Q: The target is the Clp protease adaptor ClpS from Bacteroidota, with this sequence: MATFIQNSIRDYEDPKRKYEEDVLVLDEVDDVYKLILHNDDIHTFDEVINALIEICNHDLLQAEQCTMLVHYKGKCTVKTGSMDLLKPMHEKLIARSLTSEIV

The starting binder is a nanobody: QVQLQESGGGSVQAGGSLTLSCAASGYTDNPSYMGWFRQAPGKENEGVAAIFVRSGSPTYADSVKGRFTISRDNAKDTVYLRMNSLKPEDTAIYYCASYTLYLSPGGSEVYWGQGTQVTVSS

Predicted complex (target, then binder):
Amino acid sequence: MATFIQNSIRDYEDPKRKYEEDVLVLDEVDDVYKLILHNDDIHTFDEVINALIEICNHDLLQAEQCTMLVHYKGKCTVKTGSMDLLKPMHEKLIARSLTSEIV
Amino acid sequence: QVQLQESGGGSVQAGGSLTLSCAASGYTDNPSYMGWFRQAPGKENEGVAAIFVRSGSPTYADSVKGRFTISRDNAKDTVYLRMNSLKPEDTAIYYCASYTLYLSPGGSEVYWGQGTQVTVSS
């Protein structure tokens, strides 16, 4: 049943993924981290879509697709970047009781 | 209580058109997506088209792309399936479905309509 919907899901989990080679100018240190959102039984799709738009600067289509990936696949990379970029986003996601991690 | 009320089914000659409607009511949480599934005699239930409620973005099964159009009324919880260039292979009971999803499958809900028959004659 859900296979039809899952097959239509695009890989929008990180909007910067297409640009990593073009914008990879490393004047600072080394690390490119991933902010990962994990699923839970607490939050509705609307709540998560709103959080991704507000906290991670997703557009609506990206947030919707990432939320679908978290639902069906258990997790989604929602942003990549430096620790300075990701840490405030992570903290805001945690403040909404969402389960995120930086790896 | 979520209720889905389908209408618009019927009989048509091959090459004809039909538009199905699905009126939804009774949501506590907004649906995540709504769509149409169909089941022909002796075959498995298959997805036909779905529309994501927030974005309005549609998706289609390959067998109906270019012939069917799913849309949703901005004002209300009504989803439409416009079916053009109908073929005998489209003969089936068509079901409206509504998915109210949580961030995991646990707690998520699917609601189904009663089904409406579409019959396409050669």
């Amino acid at each position: 049943m859900a296979t039809f919907i899952q097959n239509s899901i695009r890989d929008y989990e990180d909007p910067k993924r297409k640009y990593e080679e073009d914008v990879l100018v490393l004047d600072e240190v080394d690390d490119v981290y991933k902010l990962i959102l994990h699923n839970d039984d607490i939050h509705t799709f609307d709540e998560v879509i709103n959080a991704l738009i507000e906290i991670c600067n997703h557009d609506l289509l990206q947030a919707e697709q990432c939320t679908m990936l978290v639902h069906y696949k258990g997790k989604c990379t929602v942003k990549t970047g430096s620790m300075d970029l990701l840490k405030p986003m992570h903290e805001k996601l945690i403040a909404r009781s969402l389960t995120s991690e930086i790896v | 209580q979520v209720q889905l009320q389908e209408s618009g089914g019927g009989s048509v000659q091959a090459g004809g058109s039909l538009t199905l409607s699905c009126a939804a009511s009774g949501y506590t949480d907004n649906p995540s997506y709504m769509g149409w599934f169909r089941q022909a005699p002796g075959k498995e239930n298959e997805g036909v088209a779905a529309i994501f409620v927030r974005s309005g973005s549609p998706t289609y099964a390959d067998s109906v792309k270019g012939r069917f159009t799913i849309s949703r009324d901005n004002a209300k919880d009504t989803v439409y399936l416009r079916m053009n260039s109908l073929k005998p292979e489209d003969t089936a009971i068509y079901y409206c479905a509504s998915y109210t999803l949580y961030l995991s499958p646990g707690g998520s809900e699917v609601y189904w309509g009663q089904g409406t028959q579409v019959t396409v004659s050669s």

How does it sit on the target?

A: Every structure and binding outcome here is computed, and none is measured. Numbering runs sequentially along each chain, not by an antibody scheme.

The binder's CDR3 loop lies along target residues N39 to F45 and against the helix bearing V70 and H71. CDR1 and CDR2 meet target helices around D46, E64 and M68, while the framework touches the target's N-terminus. Each step mutates the parent sequence, meaning the best binder so far.

Q: The first step makes Y to T at position 33 and L to R at position 101. Y33 touches target I5, M68 and Y72; L101 touches target F45 and H71. How does this rank against the parent sequence?

A: Far below it in predicted binding. No reliable pose emerges. Arginine may suit the nonpolar contact with F45 poorly, but either mutation could be responsible.

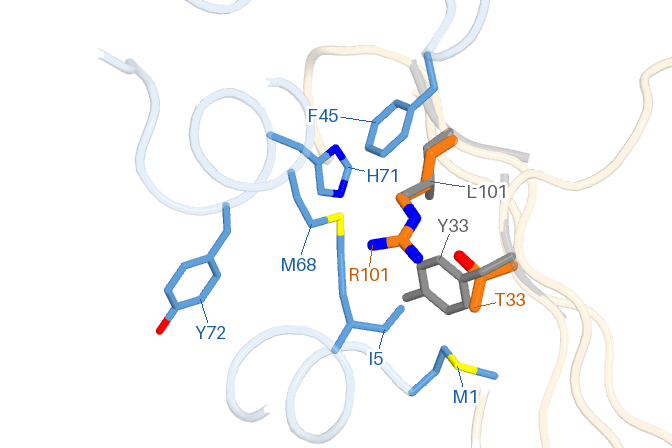
Y to T at position 33 and L to R at position 101 near target I5, F45, M68 and H71, with old side chains gray, new ones orange and target residues blue. Dashes in these pictures mark polar contacts in a single prediction; some don't hold up in repeat predictions, and the text doesn't count them.

Q: What is the effect of Y to I at position 33, replacing the tyrosine that hydrogen-bonds to target Y72?

A: Favourable: predicted binding improves, and I33 is carried forward. It gives up that bond but still rests against target I5 and M68, so a compact hydrophobic side chain seems sufficient for this greasy patch.

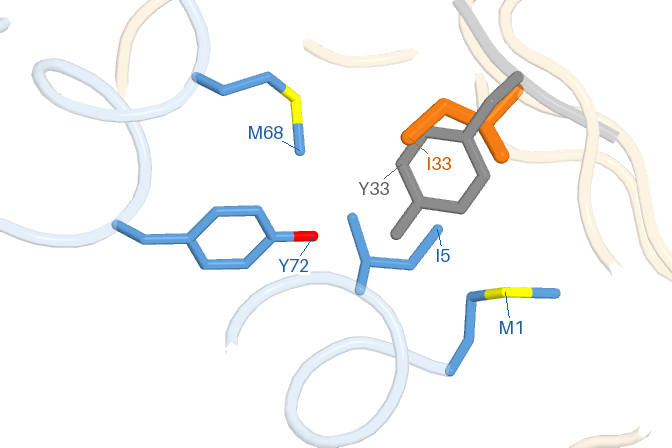
Y to I at position 33, near target I5, M68 and Y72.

Q: P58 has no lasting target contact, and G106 grazes target D41. Would P to T at position 58 with G to R at position 106 strengthen the grip?

A: Yes, the modelled grip strengthens, and both are kept. R106 forms a salt bridge with target D41, while T58 finds no steady partner. Positive charge beside an acidic loop is a plausible reason, though neither mutation is tested alone.

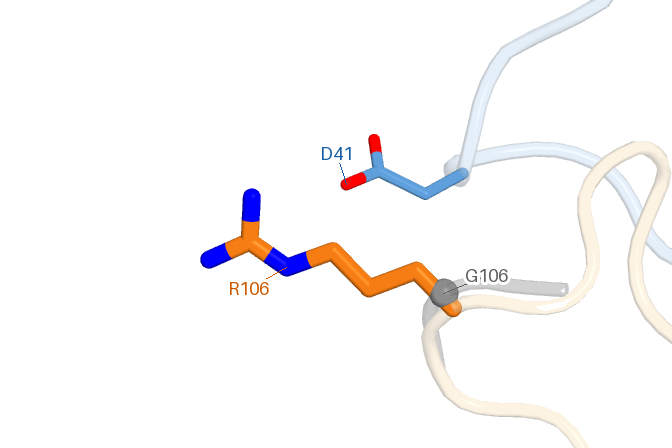
G to R at position 106, beside target D41.

Q: S55 touches target L60 and hydrogen-bonds to E64; S104 touches target N39 and hydrogen-bonds to D40. How would you classify binding after S to G at position 55 and S to E at position 104?

A: Greatly decreased, by prediction, with no dependable pose. Both hydroxyls disappear, and the target's D40 and D41 may repel glutamate.

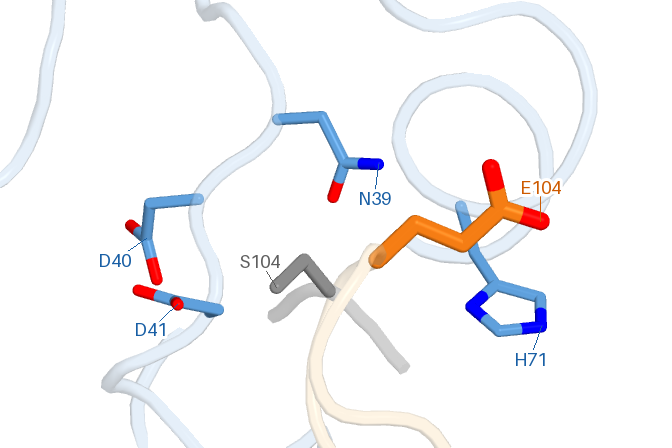
S to E at position 104, near target N39, D40 and D41.

Q: L103 nestles among target N39, D40, V48 and V70, with backbone bonds to H43 and H71. Does L to M at position 103 bring stronger binding?

A: No, predicted binding about matches the parent sequence, so leucine stays. Methionine also reaches target L37 and L98, but the H71 bond and some packing elsewhere vanish, perhaps cancelling the gain.

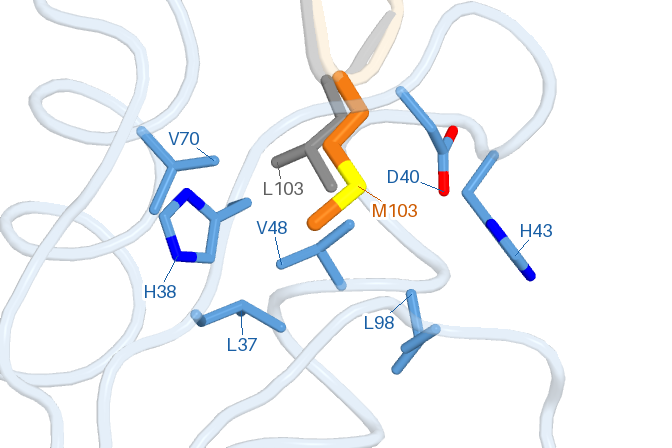
L to M at position 103, among target L37, V48, V70 and L98.

Q: Where does S to L at position 104 rank, replacing the serine whose hydroxyl bonds to the backbone of target D40?

A: Far below the parent sequence, as modelled. Leucine keeps the backbone-to-backbone bond and touches target D41, but loses the hydroxyl's bond and the N39 contact. Binder Y102 and R106 also lose packing, suggesting that a small polar residue here helps seat CDR3.

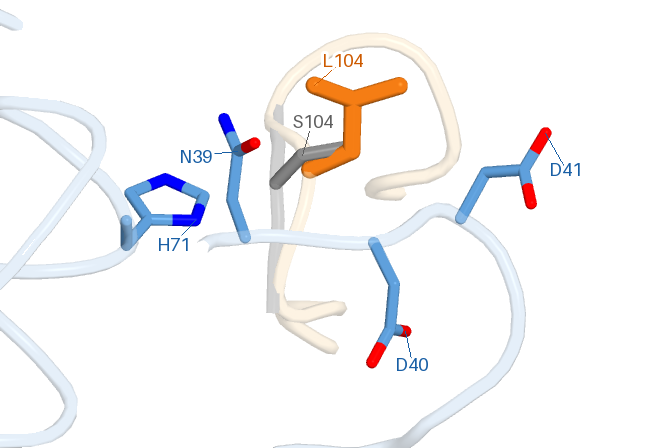
S to L at position 104, near target N39, D40 and D41.

Q: P105 rests on target H71. How would you characterise P to W at position 105?

A: Unfavourable: predicted binding suffers. Tryptophan retains H71 and adds target Y72, so its contacts do not explain the drop. Proline's rigid ring may help shape the loop.

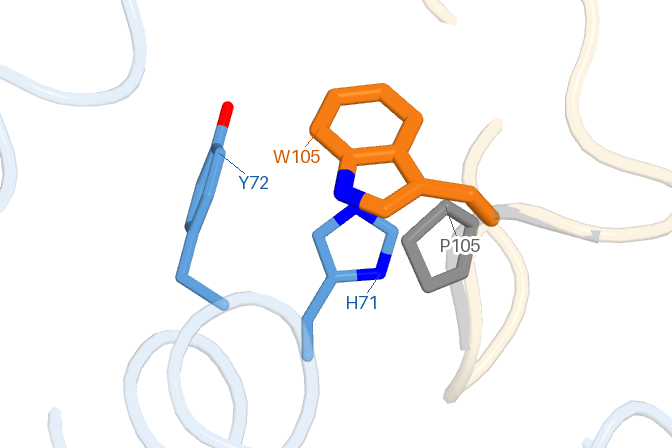
P to W at position 105, beside target H71 and Y72.

Q: S32 touches target F45, and I33 touches target I5 and M68. Would S to G at position 32 with I to G at position 33 tighten the grip?

A: No, the computed grip weakens greatly. Neither glycine holds a steady contact, and binder L101 leaves target H71. Lost packing and a floppier CDR1 could both contribute.

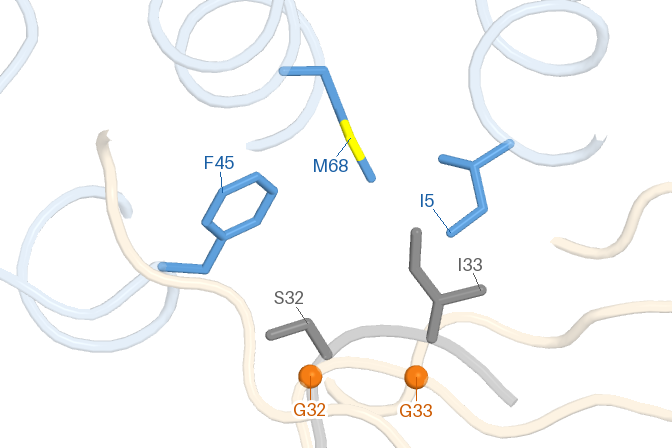
S to G at position 32 and I to G at position 33, near target I5, F45 and M68.

Q: S to L at position 55 and S to V at position 104 replace the serines bonded to target E64 and D40. Is binding increased, decreased or unchanged?

A: Sharply decreased in the prediction, which settles on no convincing pose. Neither new side chain can hydrogen-bond, which probably matters at these polar sites.

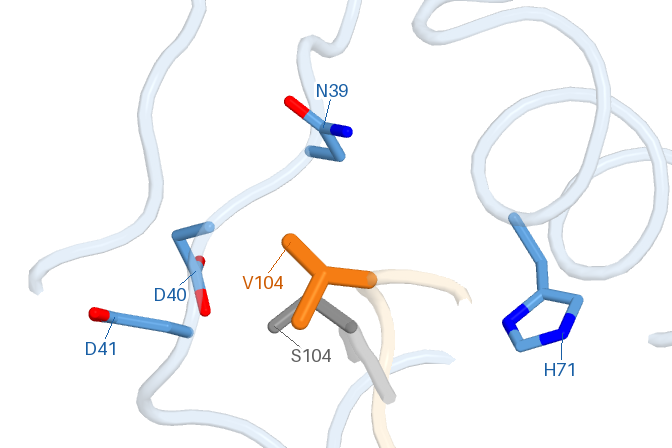
S to V at position 104, near target N39, D40 and D41.

Q: N30 now just brushes target D46, while Y102 lies against target I42, H43 and T44. Do N to L at position 30 and Y to S at position 102 give stronger binding?

A: No, expected binding is much weaker. L30 has no stable partner, and S102 keeps only a backbone bond to target H71. Serine may be too short to cover the target loop, though its share of the loss is unknown.

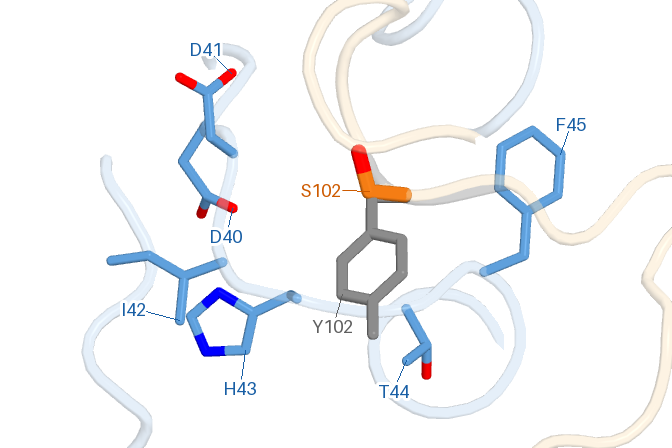
Y to S at position 102, near target I42, H43 and T44.

Q: How does S to G at position 55 with S to T at position 104 rank, again changing the partners of target E64 and D40?

A: Far below the parent sequence in predicted binding, without a trustworthy pose. Threonine retains a hydroxyl, so its extra methyl, the loss of S55, or both may be responsible.

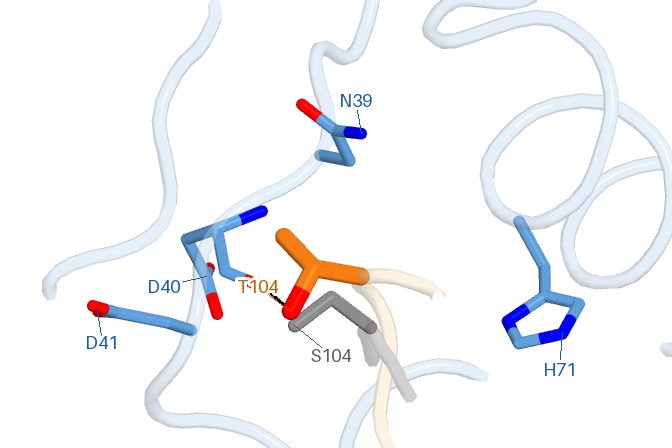
S to T at position 104, near target N39, D40 and D41.

Q: A50 skims target F4 and I5, and Y102 covers target I42 to T44. What is the effect of A to T at position 50 with Y to R at position 102?

A: Favourable: modelled binding improves, and both join the parent sequence. T50 settles against target F4. R102 touches target D41 and T44, hydrogen-bonds to the I42 backbone and keeps the backbone bond to H71. Closer packing or added positive charge near the acidic loop could explain the gain.

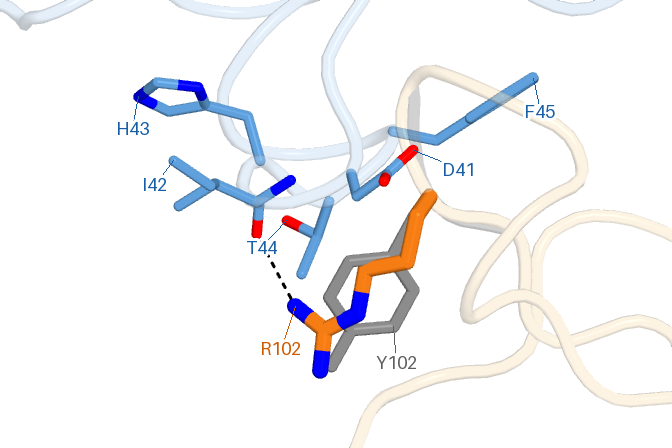
Y to R at position 102, near target D41, I42 and T44.

Q: V53 makes no consistent target contact. Would V to T at position 53 strengthen the grip?

A: No, predicted binding stays roughly where it is, and valine remains. Threonine does not engage the target either, which probably explains the indifference.

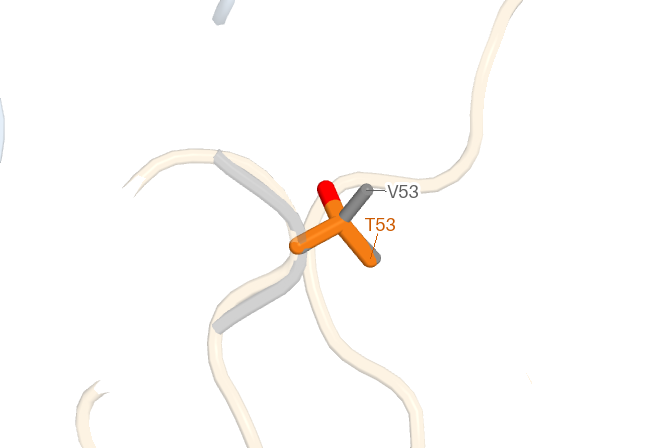
V to T at position 53, with no target residue close enough to draw.

Q: L103 sits against target V48 and V70, and P105 against target H71. How would you classify binding after L to I at position 103 and P to F at position 105?

A: Greatly decreased, as computed. I103 keeps leucine's partners and F105 adds target Y72, so contacts offer little explanation. Losing proline may again disturb the loop, and isoleucine's branching could add strain.

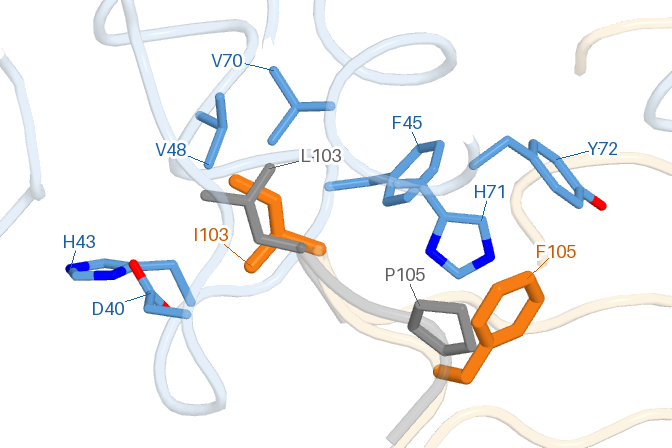
L to I at position 103 and P to F at position 105, near target V48, V70, H71 and Y72.

Q: L103 occupies that same pocket, and R106 now simply leans on target D41. Do L to M at position 103 and R to N at position 106 bring stronger binding?

A: No, predicted binding is about level, and neither is kept. M103 again reaches target L37 and L98, while N106 hydrogen-bonds to target D41. A neutral polar partner apparently can serve there in this setting.

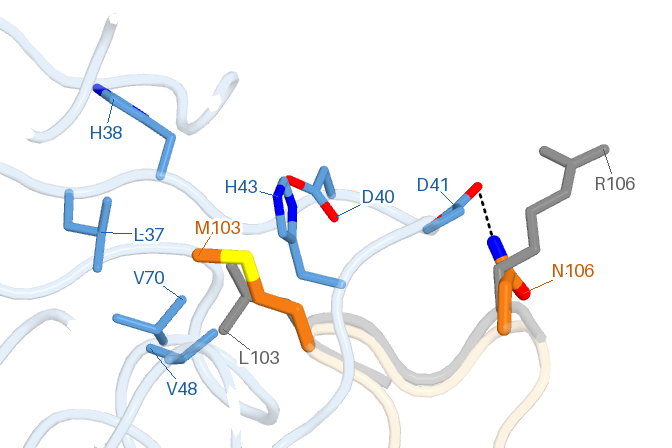
L to M at position 103 and R to N at position 106, near target L37, D41, V48 and V70.

Q: L101 touches target H71 and pairs backbones with F45; S104 bonds to target D40. Where does L to I at position 101 with S to I at position 104 rank?

A: Far below the parent sequence, by prediction, and the pose is uncertain. Losing S104 could suffice, given the leucine result there, so this says little about I101.

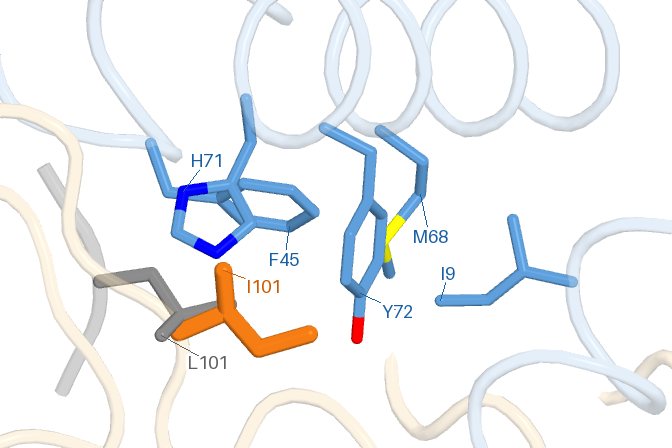
L to I at position 101, near target I9, F45, M68, H71 and Y72.

Q: F52 lies on target E64 and M68, and L101 on target F45 and H71. How would you characterise F to L at position 52 with L to I at position 101?

A: Very unfavourable: predicted binding suffers badly, and no clear pose emerges. Both replacements are hydrophobic, so shape probably matters at one or both sites.

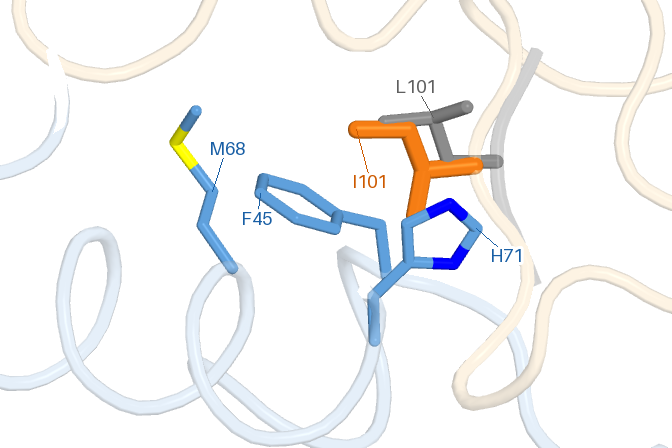
L to I at position 101, near target F45, M68 and H71.

Q: S32 meets target F45, and I33 meets target I5 and M68. Would S to Y at position 32 with I to P at position 33 strengthen the grip?

A: No, the modelled grip is far weaker. Y32 adds target I49 and a hydrogen bond to E64, but P33 loses target M68. Proline may distort CDR1, or tyrosine may crowd the interface.

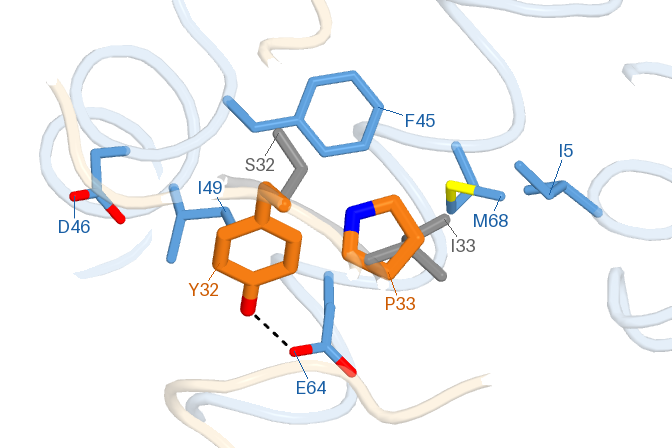
S to Y at position 32 and I to P at position 33, near target I5, F45, I49, E64 and M68.

Q: S55 touches target L60 and bonds to E64 through both backbone and side chain. Is binding increased, decreased or unchanged by S to H at position 55?

A: Greatly decreased in the prediction. Histidine meets target Y12 instead, and binder S32, I33 and F52 lose target F45, M68 and E64, respectively. The larger ring seems to shift how the binder sits.

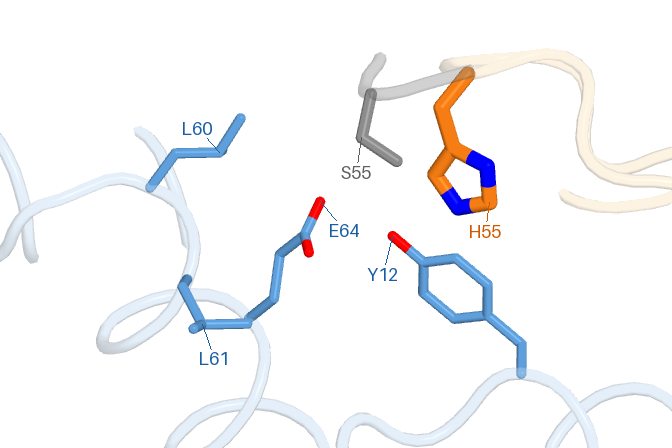
S to H at position 55, near target Y12, L60, L61 and E64.

Q: Which design comes out best overall?

A: The one carrying I33, T50, T58, R102 and R106. It has a confidently modelled interface and is predicted to bind far better than the start. Its sequence is: QVQLQESGGGSVQAGGSLTLSCAASGYTDNPSIMGWFRQAPGKENEGVATIFVRSGSTTYADSVKGRFTISRDNAKDTVYLRMNSLKPEDTAIYYCASYTLRLSPRGSEVYWGQGTQVTVSS

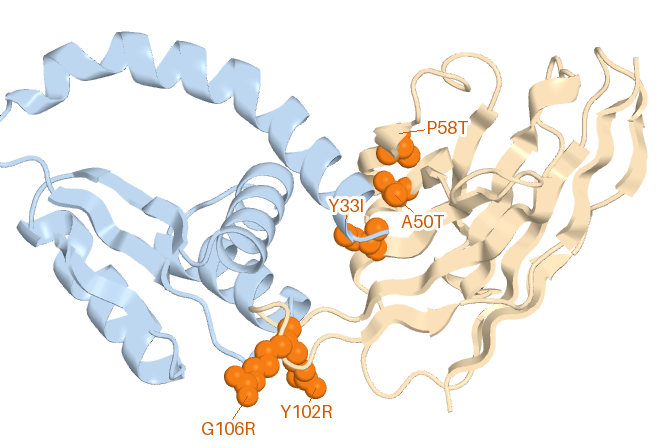
The final complex, with the target pale blue, the binder pale orange and side chains that differ from the start as orange spheres.

Q: What does this target want from a binder?

A: The predictions favour a CDR3 whose backbone at positions 101, 103 and 104 pairs with target F45, H43 and D40. They favour keeping leucine at 101, leucine or methionine at 103, serine at 104 and proline at 105. Near the acidic target D41, arginine fits at 102 and arginine or asparagine at 106, although that evidence comes from paired mutations.

Against the target's helices, they favour compact hydrophobic I33 on target I5 and M68, and small polar S55 bonded to target E64. The best design also places T50 on target F4, F52 on target M68, and R54 in a salt bridge with target D46.

They argue against bulk at 55 or 104, aromatic rings at 105, and stripping 32 and 33 down to glycine. Extra contacts alone do not ensure better predicted binding; preserving loop shape and the serines' hydrogen bonds appears to matter more.